Designing a minibinder against a phasin domain-containing protein

The target is a phasin domain-containing protein from unclassified Candidatus Dadabacteria.

Target sequence: MPQTKKATPKKEAKSEGKKEILYDLNGLVKENYLIGLDSAHSLLEENKRLMDAQIEQLRKIQNDCAEQVKSAFSKLPKEYSSLGISEKLDRIVEFQNNFYTTFKKMSDNYSKELLDLNQKSAERAFSALDKYVSAFTS

Starting binder sequence: YSLPKAIKALKKAVKGLKKFITKAEKKYKAYKKEEKALKKDKDDDDDAKKKLKKIKKELKELKKEFKKELKKFLKILAAFLLALFFSFFGGGA

Here is the predicted structure of the unmutated complex.
């Protein structure tokens, strides 16, 4: 049943002014929230970048330590080569590098899921806000 | 568990193992020099043979010490991953 939305010019002028203020406030709320979300996203990306750099630094330290030990053991007589020192160190380093790679993948997936959840939550909140504003101004 | 502590422990373990290797190399060379000298005496029967047997035993014990120190170091190196895990997933606020 279409209801004509005709009101007195005075009444419509006031209603139109309230609509404009409400649309302006809604836009301001969305803009401020999006700025906050962009800031949070930037901090998460920076934190991830710093964490990735730290993982790489730790891999380098571990590899340097293993190489120092291999170098020191190379000064020992050939009878000690049967202990398989170089092979054992290489296998430990390889295992730990694979662990670092897996750990990095887990960290990346966690960060992506957190950012996705925040974005979906914002979309839901703004959709609800738009619906409320539309219902009020209709 | 903290990452600076784990790095310090690993670096300390490397330094300790390098020191052990240096001492062990010196011992090995000394035992081999004595073994060579005793073999030159050829015909000093029982006394030379007893000393050579003792040197062989000492060389065997030195290799056993190397295995022990290597195992100790490899455990510290393997534990480095636990420090990483606790640093990133156990770290708070």
């Amino acid at each position: 049943m279409p209801q004509t939305k005709k009101a007195t010019p005075k009444k419509e002028a006031k209603s139109e002014g309230k609509k404009e203020i409400l649309y302006d406030l809604n836009g301001l709320v969305k803009e401020n929230y999006l700025i906050g979300l962009d800031s949070a996203h930037s901090l998460l990306e920076e934190n991830k970048r710093l964490m990735d750099a730290q993982i790489e630094q730790l891999r380098k330290i571990q590899n340097d330590c293993a190489e120092q030990v291999k170098s020191a053991f190379s000064k020992l007589p050939k009878e000690y080569s049967s202990l398989g020192i170089s092979e054992k160190l290489d296998r430990i380093v390889e295992f730990q590098n694979n662990f670092y790679t897996t750990f990095k993948k887990m960290s990346d997936n966690y960060s992506k899921e957190l950012l996705d959840l925040n974005q979906k939550s914002a979309e839901r909140a703004f959709s609800a806000l738009d619906k409320y504003v539309s219902a009020f101004t209709s | 568990y903290s990452l600076p502590k784990a790095i310090k422990a690993l670096k300390k373990a490397v330094k300790g193992l390098k020191k052990f290797i240096t001492k062990a190399e010196k011992k090995y060379k000394a035992y081999k020099k004595e073994e060579k000298a005793l073999k030159k005496d050829k015909d000093d029967d029982d006394d030379a043979k007893k000393k050579l047997k003792k040197i062989k035993k000492e060389l065997k014990e030195l290799k056993k010490e190397f295995k022990k120190e290597l195992k100790k170091f490899l455990k510290i190196l393997a534990a480095f991953l636990l420090a990483l895990f606790f640093s990133f997933f156990g770290g708070g606020a």

All structures and binding effects described here are inferred by computation, not observed in experiments.

Candidate 1. The modeled complex suggests that the binder mutations L70→F and L84→F, versus the starting design, tighten binding. Both lie in the binder's second helix. L70 meets only target I85, whereas F70 also reaches target F73, K88 and L89. F84 keeps the leucine's contacts with target L58, Y100 and F103 and adds I55 and F99. The larger rings probably cover these hydrophobic patches more fully, though their separate contributions are unknown. This becomes the working design.

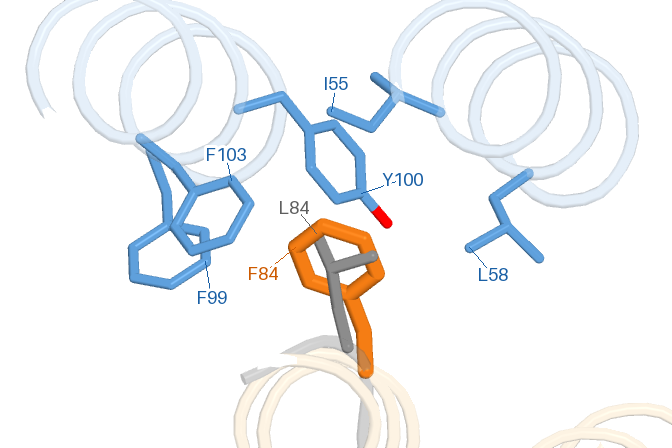
L84→F beside target I55, L58, F99, Y100 and F103, with the old side chain gray, the new one orange and target residues blue. Only one of the repeated predictions is pictured each time, with dashes for its possible hydrogen bonds; the discussion ignores those that don't recur across predictions.

Candidate 2. Pairing L10→E in the first helix with F80→L in the second gives roughly the same predicted affinity. E10 still rests against target C65 despite its charge. L80 only grazes target L58 and Q62, where the phenylalanine sits closely, so full contact here appears dispensable. Neither mutation is kept.

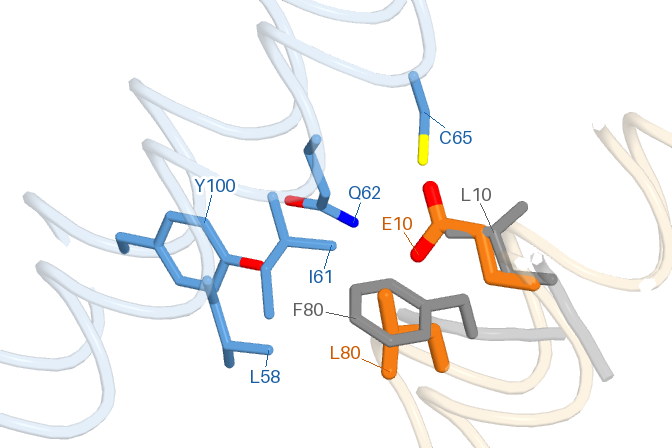
L10→E and F80→L near target L58, I61, Q62 and C65.

Candidate 3. The L3→R, F70→L variant's engagement with the target is predicted to remain steady. R3, at the start of the first helix, preserves contact with target Q54 and L58 and adds a hydrogen bond to Q54. L70 retreats to target I85 alone, but binder L74 picks up target K88 and L89. These additions may offset the missing ring, or the ring may matter little. The working design stays as it is.

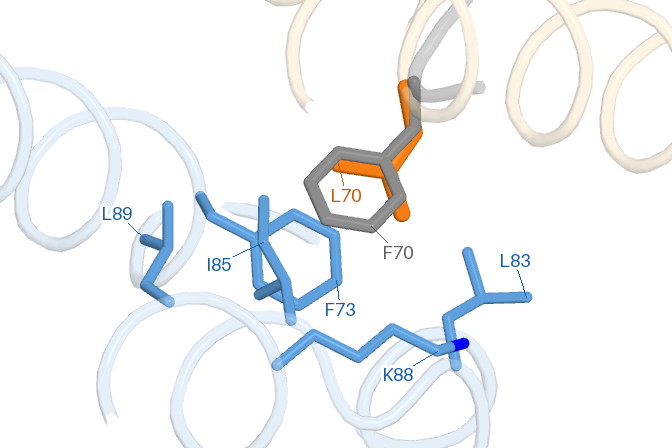
F70→L among target F73, I85, K88 and L89.

Candidate 4. Modeling suggests that I21→L with F88→Y, relative to the working design, loosens binding. In the first helix, L21 holds target A72 and L76 but loses F73. Near the end of the second, Y88 holds target M51 and F103 but loses Q54. Binder F84 also parts from target F99. Even these conservative changes seem to disturb the fit, and both are discarded.

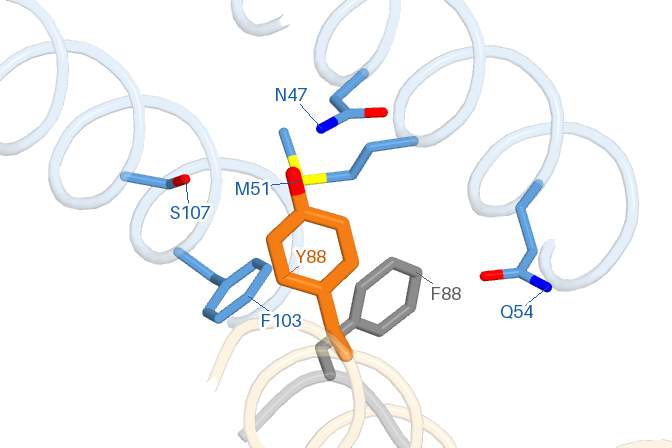
F88→Y near target M51, Q54 and F103.

Candidate 5. The charge reversals E25→K and K67→E leave predicted affinity about level. E25, in the first helix, only brushes target K75 and L76, and K25 merely brushes K75. E67, in the second, lies against target L83 as the lysine does. Neither position forms a salt bridge with the target, which may explain the tolerance. Neither mutation is retained.

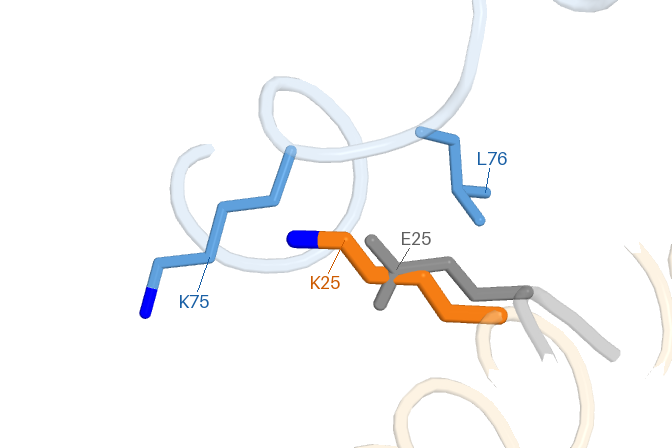
E25→K beside target K75 and L76.

Candidate 6. With E25→N and F88→I, engagement is expected to hold steady. N25 hydrogen-bonds to the backbone of target K75, while I88 keeps target M51 and F103 and gives up Q54. Binder I21 and F66 also shed some hydrophobic contact, so gains and losses may cancel. Position 88 does not appear to require a ring. The working design is unchanged.

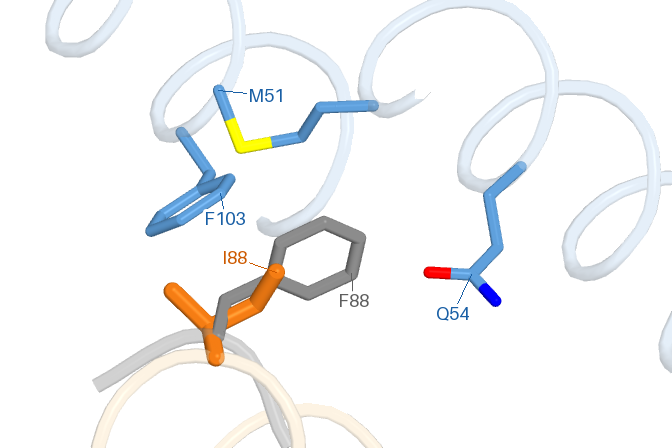
F88→I beside target M51, Q54 and F103.

Candidate 7. The modeled complex indicates that K67→R and F70→V weaken binding. R67 scarcely reaches target L83, against which the lysine rests. V70 retains target I85 but loses F73, K88 and L89. Leucine has the same reduced reach in candidate 3 without a net penalty, so the lost contacts are an incomplete explanation. Valine's poorer helix propensity or the arginine may contribute. Both are dropped.

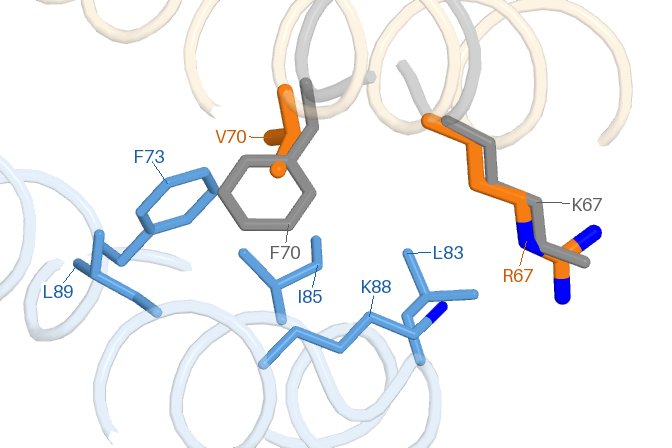
F70→V and K67→R near target F73, L83, I85, K88 and L89.

Candidate 8. Combining I21→Y with L74→F produces a large predicted affinity loss. Y21 meets target A72, F73 and L76 just as isoleucine does, and F74, in the second helix, still meets target I92. Binder K32 even gains a salt bridge to target E79. The contacts do not explain the result, although crowding by the larger rings is possible. The pair is rejected.

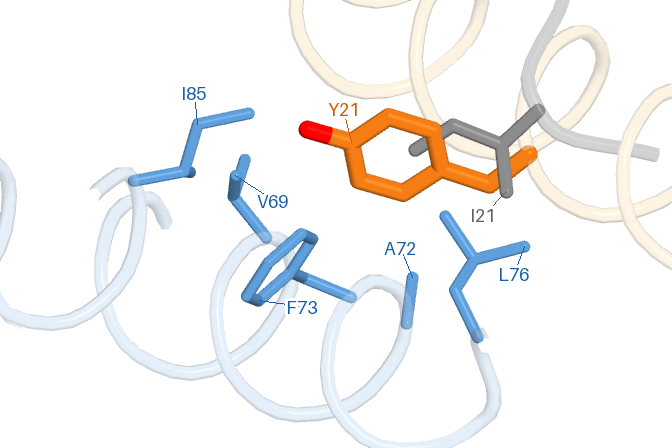
I21→Y among target A72, F73 and L76.

Candidate 9. The K63→Y, F84→L variant's engagement is predicted to fade sharply, and no reliable bound arrangement emerges. In the working design, K63 in the second helix lies along target Y80 and L83, and F84 covers target I55, L58, F99, Y100 and F103. The starting design does dock with L84, which casts suspicion on the tyrosine or on the combination. Neither is kept.

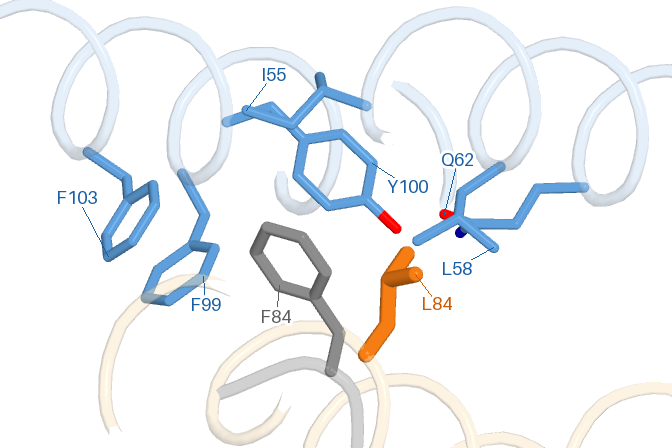
F84→L, with the variant laid onto the earlier design's pose, near target I55, L58, F99, Y100 and F103.

Candidate 10. The model suggests that F70→V and F80→N loosen binding relative to the working design. V70 again reaches only target I85. The small, polar N80 leaves target L58 and hardly meets Q62, while binder I7 also loses target L58. Thinner hydrophobic cover at both sites is a plausible cause, and valine at 70 is common to this result and candidate 7. The working design stands.

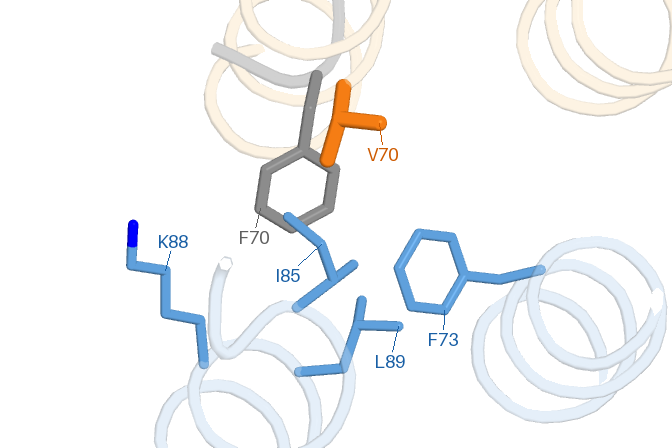
F70→V beside target F73, I85, K88 and L89.

Candidate 11. The pair I21→Q and K63→N brings a steep predicted drop in affinity, with no trustworthy placement on the target. Glutamine puts a polar amide where isoleucine meets target A72, F73 and L76. Asparagine lacks the long aliphatic stem that lysine can lay along target Y80 and L83. Either could be responsible, though candidate 9 also replaces K63 and loses its defined placement. Both mutations are discarded.

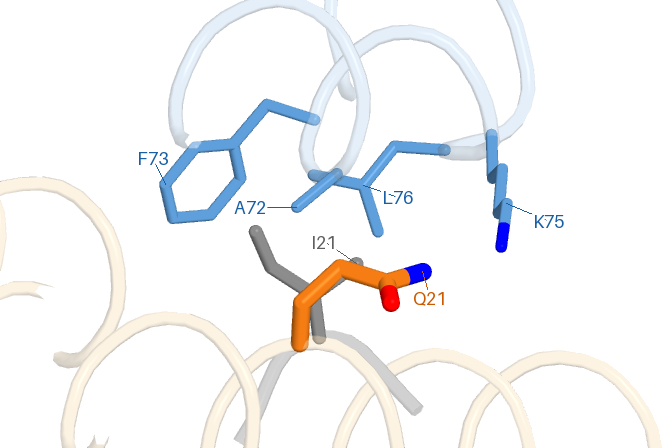
I21→Q near target A72, F73 and L76.

Candidate 12. With L17→Y and K18→L in the first helix, engagement is expected to fall markedly. Y17 still meets target V69, but L18 exchanges the lysine's hydrogen bond to target Q68 for simple side-chain contact. Nearby, binder V14 loses target V69. The missing bond may matter, as may the tyrosine's bulk, but their effects cannot be separated. Neither is carried forward.

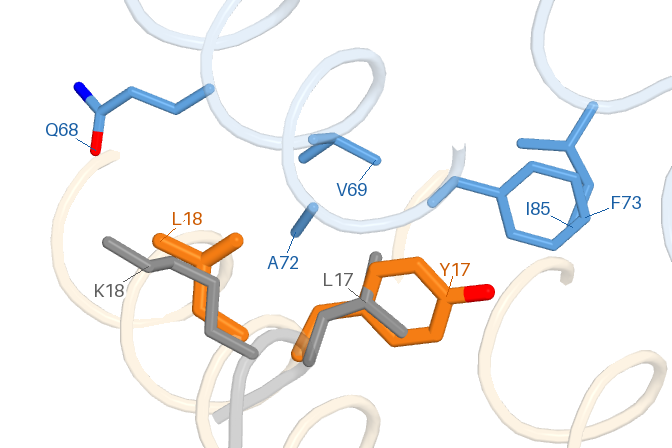
L17→Y and K18→L beside target Q68, V69 and A72.

Candidate 13. The modeled complex suggests that F70→E and F80→R weaken binding. E70 keeps target F73 and I85 and hydrogen-bonds to S82, but leaves K88 and L89. R80 makes no lasting contact where phenylalanine meets target L58 and Q62. Charged groups probably suit these largely nonpolar surfaces poorly, even with a new hydrogen bond. The pair is set aside.

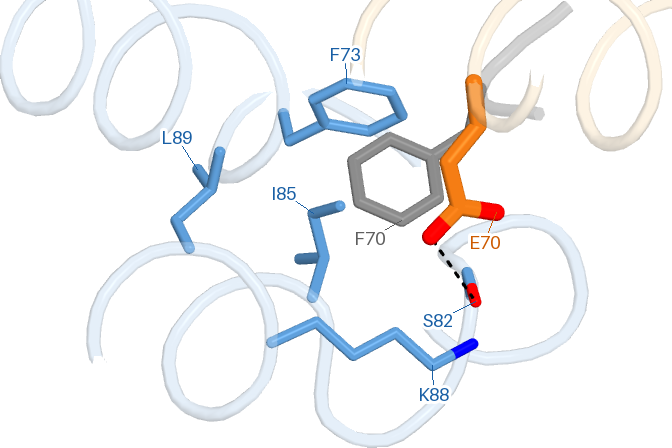
F70→E among target F73, S82, I85, K88 and L89.

Candidate 14. Introducing E25→L and L81→R yields a predicted affinity gain. Where glutamate only skims the target, L25 settles against target K75 and the loop residue P77. R81, in the second helix, keeps target F95, Q96 and F99, perhaps through its aliphatic stem, but loses Y100. The backbone of binder L59 also gains a hydrogen bond to target Y80. The new nonpolar contact at 25 is a plausible benefit, though it is not tested alone. Both mutations enter the working design.

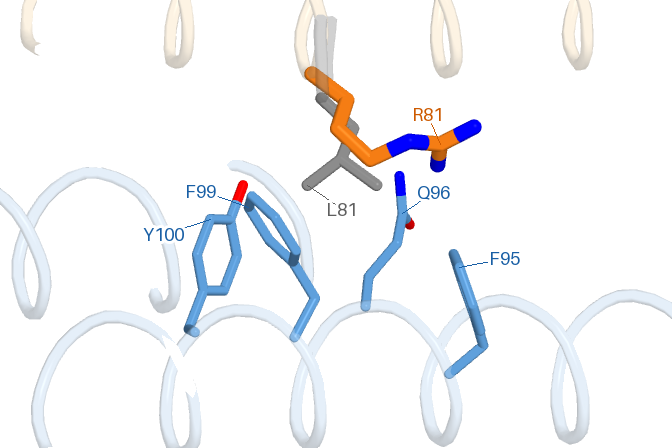
L81→R beside target F95, Q96, F99 and Y100.

Candidate 15. The L3→Y, L59→W variant's engagement is predicted to decline steeply. Y3 meets target L58 as leucine does. W59, in the second helix, touches target E79, but the backbone hydrogen bond to target Y80 disappears. Binder I7, L17 and L25 lose target L58, F73 and P77, respectively. Despite some new contacts elsewhere, the bulkier residues may unsettle the first helix. Neither is adopted.

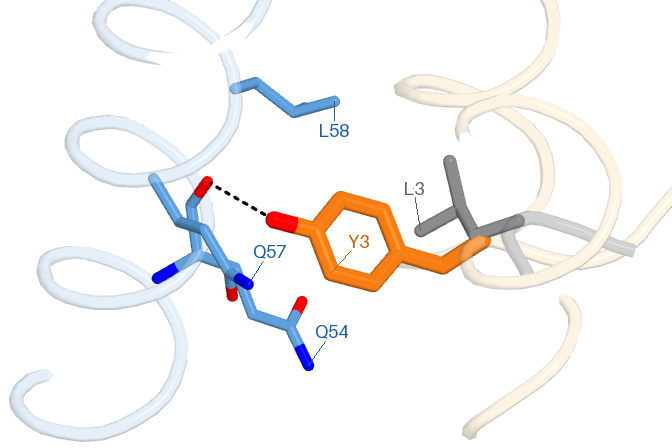
L3→Y near target Q54, Q57 and L58.

Candidate 16. Modeling suggests that F66→M and F85→Y, both in the second helix, leave binding essentially unchanged. M66 keeps target L76 and Y80 while giving up F73, so a flexible hydrophobic chain seems an adequate substitute for the ring. Y85 meets target F103 instead of F99, trading one aromatic neighbor for another. The working design keeps both phenylalanines.

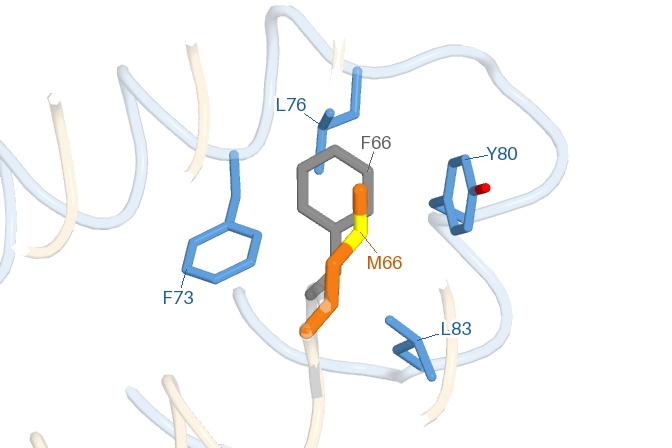
F66→M among target F73, L76, Y80 and L83.

Candidate 17. Together, Y28→L and R81→F give about equal predicted affinity. L28, in the first helix, stays against target P77 and Y80 but loses E79 and the hydrogen bond to it. F81 adds target Y100 to the arginine's contacts with F95, Q96 and F99. Hydrogen bonds from binder L59 and K63 also vanish, so added aromatic contact may balance lost polar interactions. Neither mutation is kept.

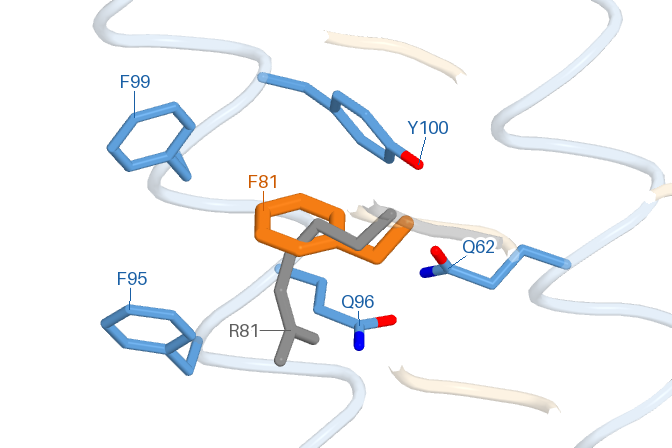
R81→F beside target F95, Q96, F99 and Y100.

Candidate 18. With R81→L and F88→Q, engagement is predicted to intensify. The restored L81 regains target Y100, keeps Q96 and F99, and leaves F95. Q88 gives up the ring's contacts with target M51 and I55, but stays against F103 and hydrogen-bonds to Q54. The backbone of binder L77 also gains a hydrogen bond to target Q96. An amide may suit this partly polar end of the site, where neither tyrosine nor isoleucine forms the bond to Q54, although the credit belongs to the pair. Both join the working design.

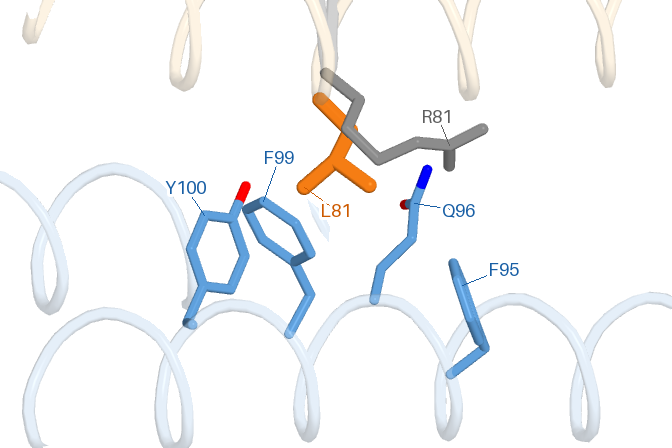
R81→L beside target F95, Q96, F99 and Y100.

Candidate 19. The modeled complex suggests that I21→V and F80→V, versus the working design, make little difference to binding. V21 keeps target F73 but loses A72, and V80 only grazes target L58 and Q62. Meanwhile binder F66, L77 and L81 gain target F73, Q62 and F95, respectively, perhaps compensating for the smaller side chains. Neither mutation is retained.

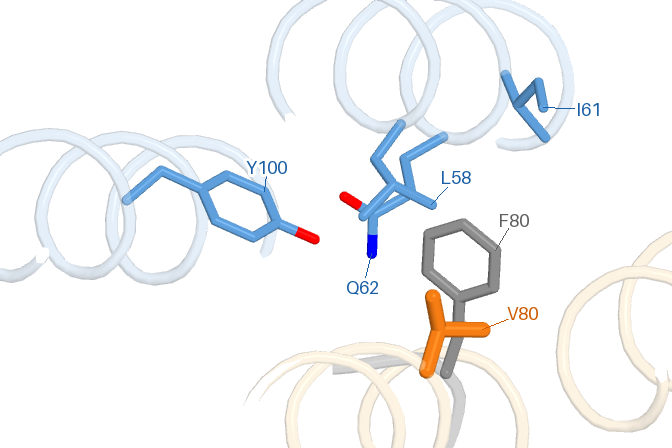
F80→V near target L58, I61, Q62 and Y100.

The best design overall is candidate 18, which differs from the start by E25→L, L70→F, L84→F and F88→Q. It is predicted to bind far better than the starting design, and its interface is modeled with confidence.

Final binder sequence: YSLPKAIKALKKAVKGLKKFITKALKKYKAYKKEEKALKKDKDDDDDAKKKLKKIKKELKELKKEFKKEFKKFLKILAAFLLAFFFSQFGGGA

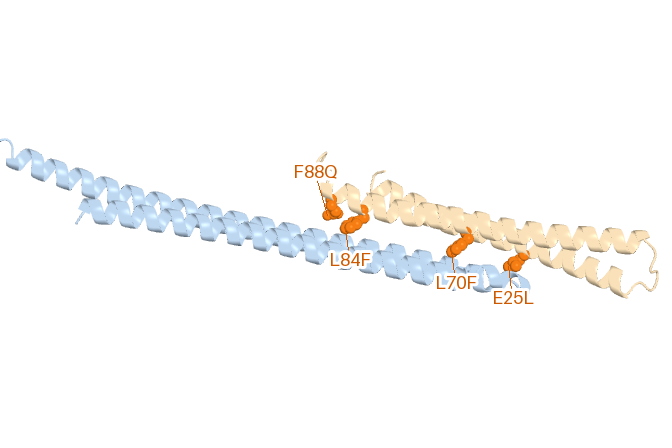
The whole final complex, with the target pale blue, the binder pale orange and side chains that differ from the start shown as orange spheres.

Against this target, the predictions favor a long hydrophobic face formed by both binder helices. They favor phenylalanine at binder position 84, against target I55, L58, F99, Y100 and F103, and at 70, against target F73, I85, K88 and L89, although leucine is tolerated at 70 in one pairing. Position 21 suits isoleucine or valine near target F73, and leucine at 25 reaches target K75. Positions 66 and 80 accept smaller nonpolar side chains, while 81 accommodates leucine, phenylalanine or arginine along target Q96 and F99.

Around that face, the predictions favor well-placed polar groups: glutamine at binder position 88 for target Q54, lysine at 18 for target Q68, and lysine at 63 beside target Y80, S82 and L83. Binder Y28 and K32 also pair with target E79 in the final model.

The predictions disfavor variants that replace binder K63, put bulky aromatics at 3, 17, 21, 59 or 74, or place valine or glutamate at 70, asparagine or arginine at 80, leucine or glutamine at 21, leucine at 18, or tyrosine at 88. Because every candidate carries paired mutations, these cautions apply most firmly to the combinations modeled.